# Designing a minibinder against a VRR-NUC domain-containing protein

The binder covered a mostly helical surface of its target, a VRR-NUC domain-containing protein. That surface followed the N-terminal helix from a hydrophobic beginning to an arginine-rich end, and took in a neighbouring patch formed largely by a helix near the C-terminus.

Target sequence: MLLFRIFTINGCVRKIARKRRRRSEYSETSPHAAALRELEKNPDLIKRNHEHYEQVRVLDWLYRNMRYVYEHTHATPNGGLRGIRTAIKMVAEGQKKGYPDLSIDLACGGYHGMRIEMKHGRNRLTPEQLVWMTRLTEAGYYCFEARSAAEAIKAITEYVCLD

The starting design was a 78-residue minibinder with three helices: MSLEELEKLLFKAYPETVAKQKAAFAEFDKAFEEFLMTDPDEDEELFERLEEKVVKMIDDMKAEFERLIEKYEKEAAQ

In silico complex, binder last:
């Protein structure tokens, strides 16, 4: 809702700007920088790995700009080709299809945390992803479907401004 | 009344303002994204300009909604 967003980010922008200006005082190499450098060297990597690199960009941005949020963010190990033994073990250990790609375990604005699904282009949520997004929303989590790193970063910024 | 209910009420009461409000929000979304994606270590002058632009856009949109709220209250008191 537009009005809700205005009053949520009102007064928060300057706080974020001050923190971002000070991040250079804590100069550390991002653990995500190597992947982004490989993309710079070979831009064609994006063609087969768009969601991967957008997720890497989100995590790199959080590491550099919102370290506290980064430290409370976890990536779900979703997908990929696996041997049948690995797949059986993961299911036996409780892995379930469709859980959101990123989890931010910080309570803001009455929500228990934020859950983000990274999507490319017009790709829709799978049935399993829709089930999880619905469950988590009903359980009091802020769930967001992001179409780009920039969109995810904007949503994360607005989420933490609820506090 | 929630902010969502208030927004729906104002848009129903003043439908002629809806397109302008949505256009202002689209411009804000673009500027806010530019601000977030601009690195102050790489371009401090652009970062500061975008900060001021975003703050002004928020203030202008807030002022317009406050104006509509006041207008609605005066008309309801007739």

All structures and binding outcomes here were computed predictions, and none was measured in an experiment.

## The binder's second helix and its surroundings

In the first trial, E7A+L36G, the complex was predicted to form far less readily than with the starting design, which remained the current lead. Binder E7 had hydrogen-bonded to the backbone of target L2 and L3, while binder L36 had rested against target W61, I153, K154 and T157. The variant could not be placed reliably, and either truncation may have removed an anchor.

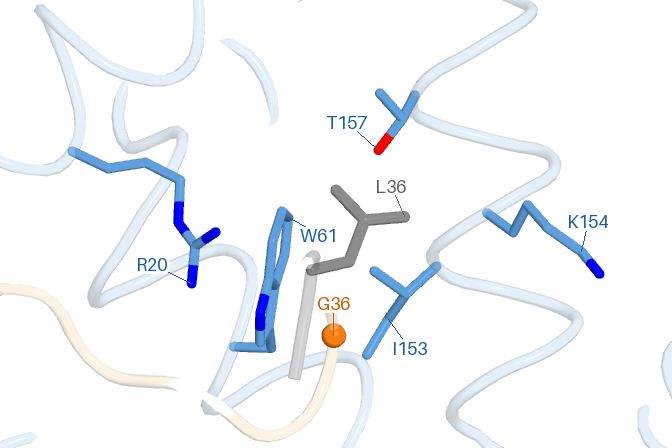
L36G laid onto the earlier pose near target W61, I153 and T157, with the old side chain gray, the new orange and target residues blue. Throughout, dashed lines are the polar contacts of just the one model drawn; the discussion ignores those that don't recur across predictions.

The next trial evaluated E33R+T38V, which was predicted to bind more strongly and became the current lead. On the second helix, R33 still touched target A150 and added a hydrogen bond to target S148. In the following loop, V38 kept the backbone hydrogen bond to target R20. The longer reach of arginine may have helped, but neither swap was tested alone.

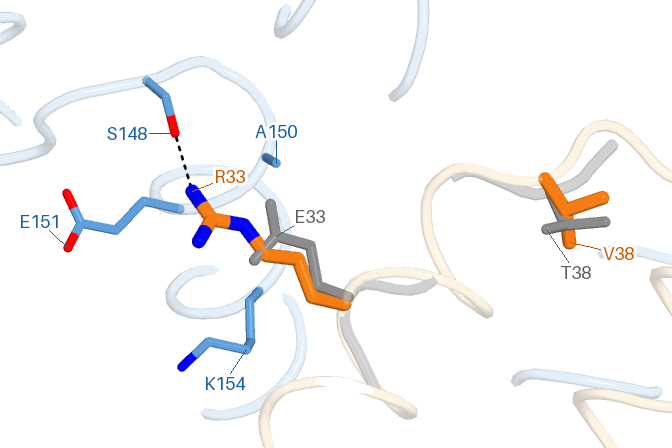
E33R+T38V with target S148, A150, E151 and K154.

With F35W+I58W, the modelled association seemed to deteriorate sharply. Binder W35 added packing against target I16 and R20, while W58, on the third helix, exchanged target N10 for V13. Elsewhere, binder D29 lost its salt bridge to target R5 and binder F32 left target I9, suggesting that the bulky rings shifted the fit.

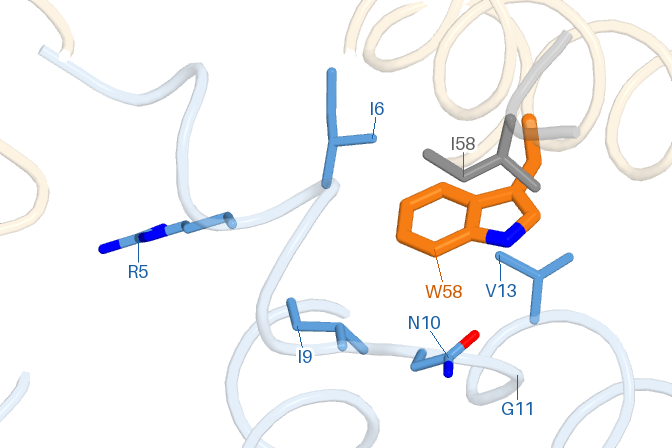
I58W with target I6, I9, N10 and V13.

## Along the target's N-terminal helix

With E7K+E51K introduced, predicted affinity fell steeply, and no dependable pose emerged. Binder E7 had sat at the start of the target helix, where exposed backbone amides suit a carboxylate. E51, on the binder's third helix, had paired with target R21. A positive charge was plausibly unwelcome at either site.

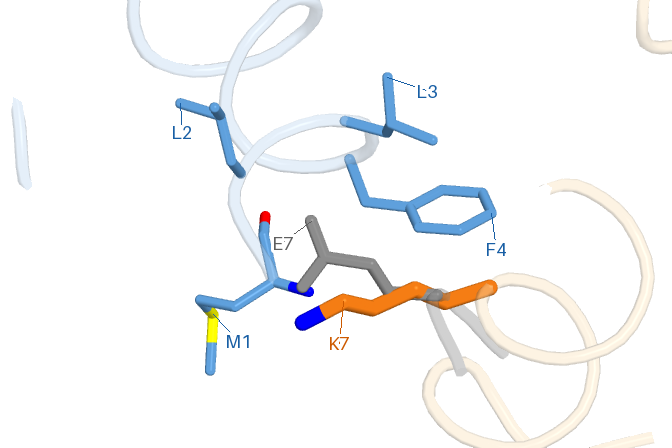
E7K with target M1, L2, L3 and F4.

Judged against the current lead, the F47Y+E51Y+M61L variant's computed hold was about the same, and these third-helix swaps were not kept. Binder Y47 hydrogen-bonded to the backbone of target A17, and binder L61 met target I6 as methionine had. Binder Y51 lay against target R14 and A17 but gave up the salt bridge to R21. Binder E48 took over that pairing, perhaps evening out the exchange.

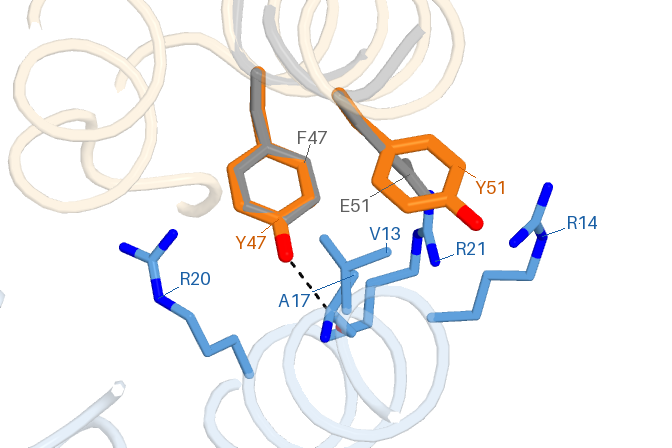
F47Y+E51Y with target R14, A17, R20 and R21.

When the binder underwent F28E+F35Y, its complex was expected to form far less readily. These second-helix phenylalanines had covered target I9 and A17, respectively. Burying a charge beside isoleucine was a likely cost, although the variant's placement was uncertain and the tyrosine could also have contributed.

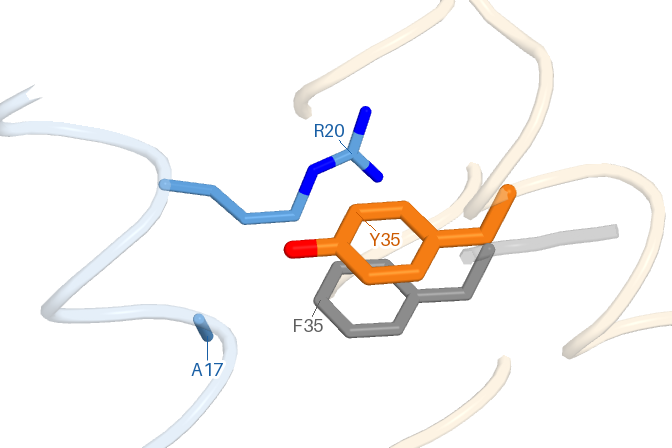
F35Y with target A17 and R20.

## Between the target's N-terminal and C-terminal helices

Another trial evaluated L36V+V38T, which was predicted to bind far more weakly and gave no trustworthy pose. Both positions had made backbone hydrogen bonds to target R20. Threonine merely restored the starting residue, so suspicion fell on V36, which is shorter than leucine, less suited to a helix and perhaps unable to fill the space beside target W61.

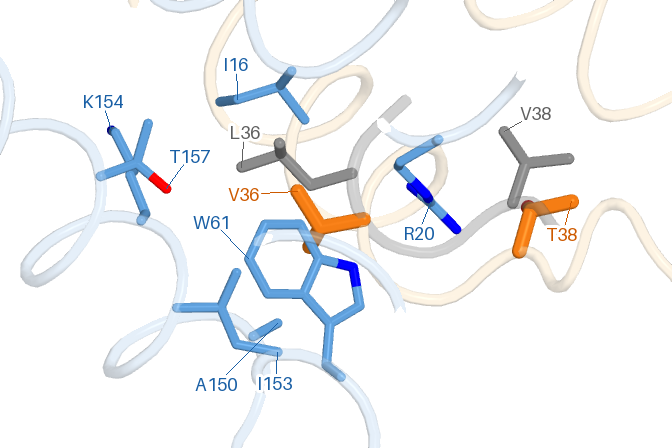
L36V+V38T with target R20, W61, I153 and T157.

With D29E+F47Y+K62A, the computed association seemed to deteriorate greatly, leaving the new contacts unresolved. Binder D29 had bridged target R5 and K154, and binder K62 had leaned on target F7 and hydrogen-bonded to N10. F47Y, facing target R20 and R21, had appeared earlier without net harm, which pointed tentatively to the longer acid or the missing lysine.

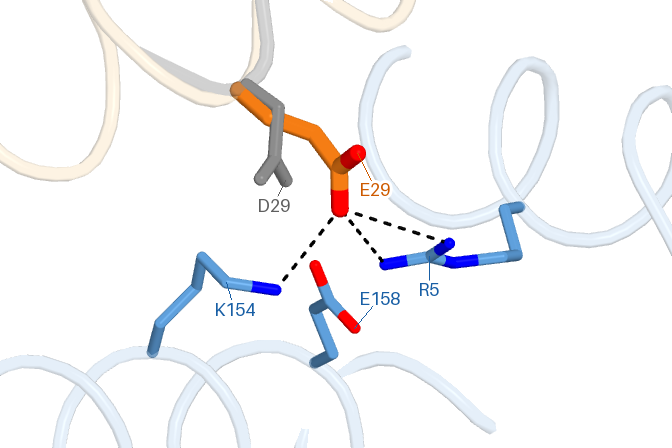
D29E with target R5, K154 and E158.

With E7R+E51D introduced, predicted affinity dropped far below that of the current lead. No clear pose was available to explain it. However, arginine cannot accept backbone hydrogen bonds as binder E7 had, and the shorter D51 may have fallen short of target R21.

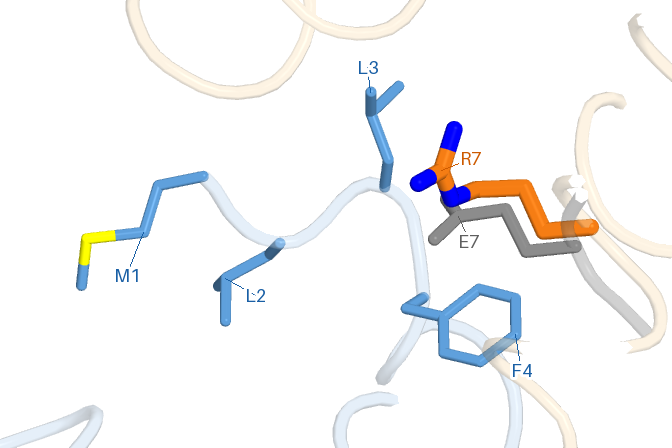
E7R with target M1, L2, L3 and F4.

Against the current lead, the M37E+K62I variant's predicted hold was far looser, and its position was uncertain. Binder M37 had covered target A150 and I153, a nonpolar spot probably ill suited to glutamate. Isoleucine also could not supply a side-chain hydrogen bond to target N10 in place of binder K62.

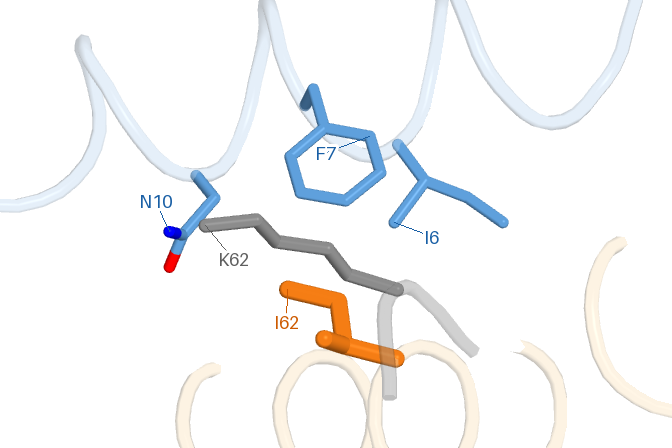
K62I with target I6, F7 and N10.

When the binder underwent F11A+K22Y+F32W, its complex was predicted to form more readily, and it became the current lead. On the second helix, W32 kept target I9 and K154, reached T157 and hydrogen-bonded to E158, plausibly because indole offers both a broad surface and a donor. Binder Y22 settled against target L2, which lysine had only grazed. Binder position 11 made no lasting target contact before or after. No single swap could be credited.

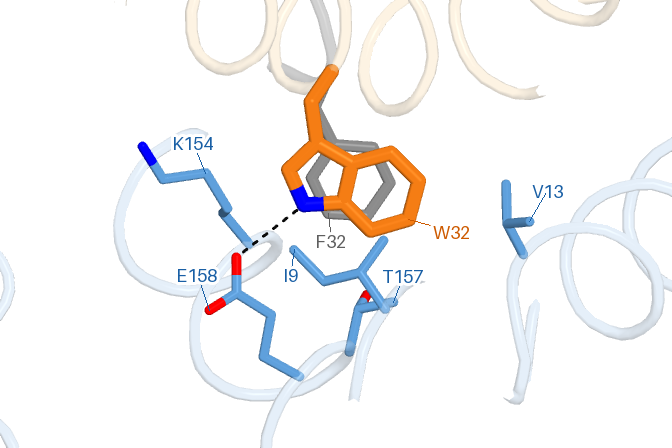
F32W with target I9, K154, T157 and E158.

## The two ends of the target's N-terminal helix

The following trial evaluated E4Q+E7L, which was predicted to bind far more weakly. On the first helix, Q4 moved from target M1 to F4. Binder L7 touched target L3 and F4 but lost the backbone hydrogen bonds, suggesting that nonpolar contact was a poor substitute there.

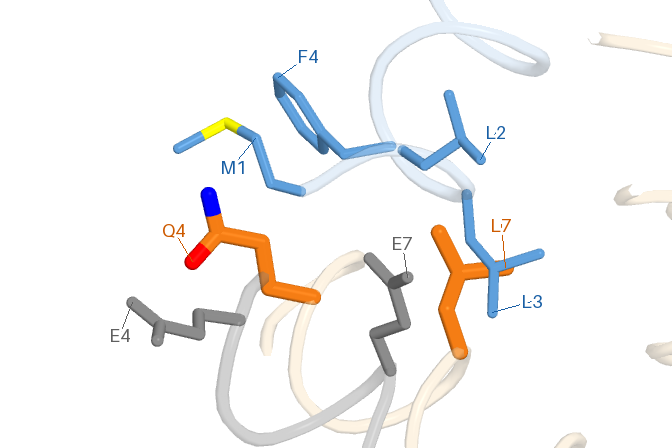
E4Q+E7L with target M1, L2, L3 and F4.

With L3A+E51Q, the modelled association seemed to deteriorate severely. Binder A3 still met target F4, while binder Q51 traded the salt bridge with target R21 for a hydrogen bond to the backbone of target A17. Binder W32 lost target I9 and E158, so the disturbance apparently spread beyond the swaps.

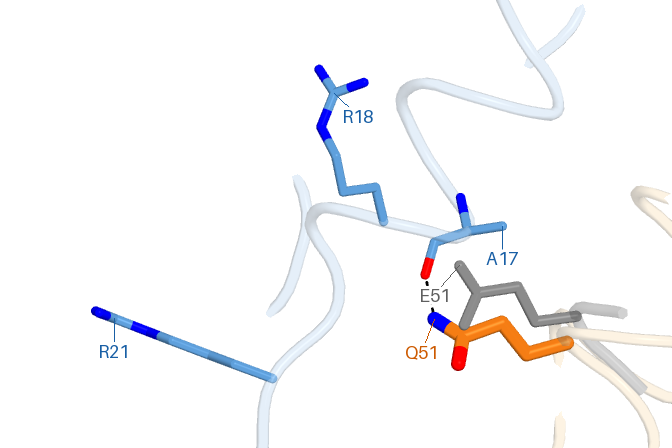
E51Q with target A17, R18 and R21.

With E51Y+M61L introduced, predicted affinity rose, and both swaps passed into the current lead. Binder Y51 gave up target R21 to lie against R14 and A17, where a ring may suit the alanine and the arginine's aliphatic stem. Binder L61 stayed on target I6. The earlier tie involving this pair had included F47Y and a different background, so the cause of the difference remained open.

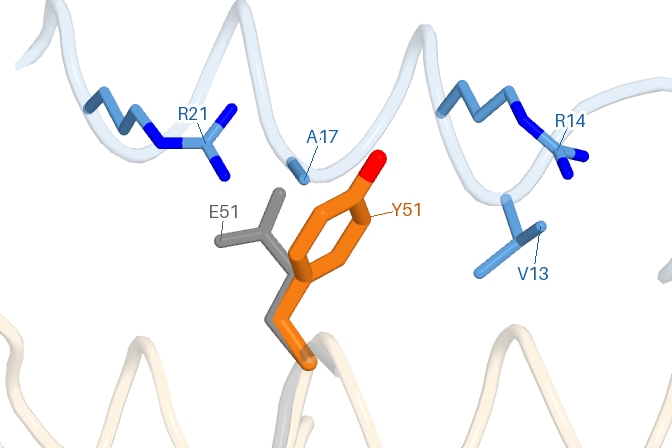
E51Y with target V13, R14, A17 and R21.

Judged against the current lead, the P40L+Y51Q variant's computed hold was much looser. In the binder's loop, P40 had rested on target R23, whereas leucine only brushed target R20, R21 and R23. Binder Q51 hydrogen-bonded to the backbone of target A17 but lost R14. A more flexible loop or the missing ring could have been responsible.

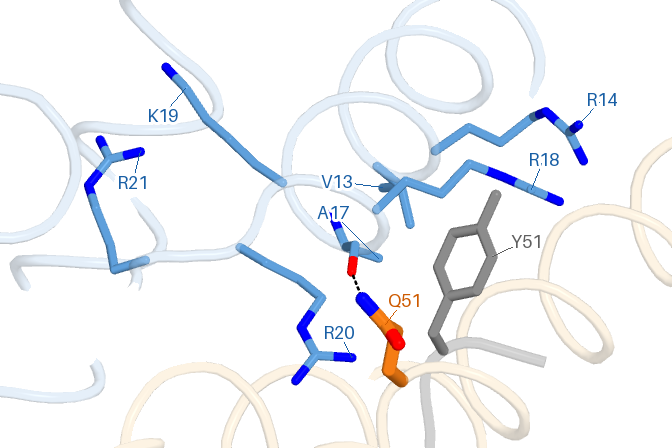
Y51Q with target R14, A17, R20 and R21.

## The whole interface

The best design carried F11A+K22Y+F32W+E33R+T38V+E51Y+M61L. Its interface was modelled with confidence, and it was predicted to bind far better than the start.

Final sequence: MSLEELEKLLAKAYPETVAKQYAAFAEFDKAWREFLMVDPDEDEELFERLYEKVVKMIDDLKAEFERLIEKYEKEAAQ

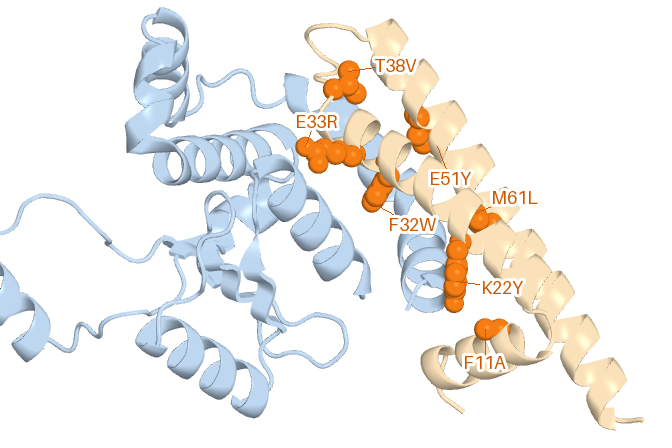
The final complex, with the target pale blue, the binder pale orange and side chains that differ from the start as orange spheres.

The predictions favored glutamate at binder position 7 to cap the target's N-terminal helix, with hydrophobic binder residues F25, F28, F35, I58, L61 and F65 running along that helix. Beside it, they favored binder W32 spanning target I9 and E158, and binder L36 and M37 covering the patch around target W61 and A150. Binder Y22, R33 and Y51 each belonged to a favored combination. Binder acids D29, D39, D41, E48 and D59 met the target's basic side chains, and binder K62 held target N10.

The predictions disfavored combinations that replaced binder E7 or K62, shortened L36, put acids at nonpolar positions 28 or 37, placed glutamine at 51, or crowded tryptophans into 35 and 58. Because swaps always came in groups, these preferences for individual positions remained inferences.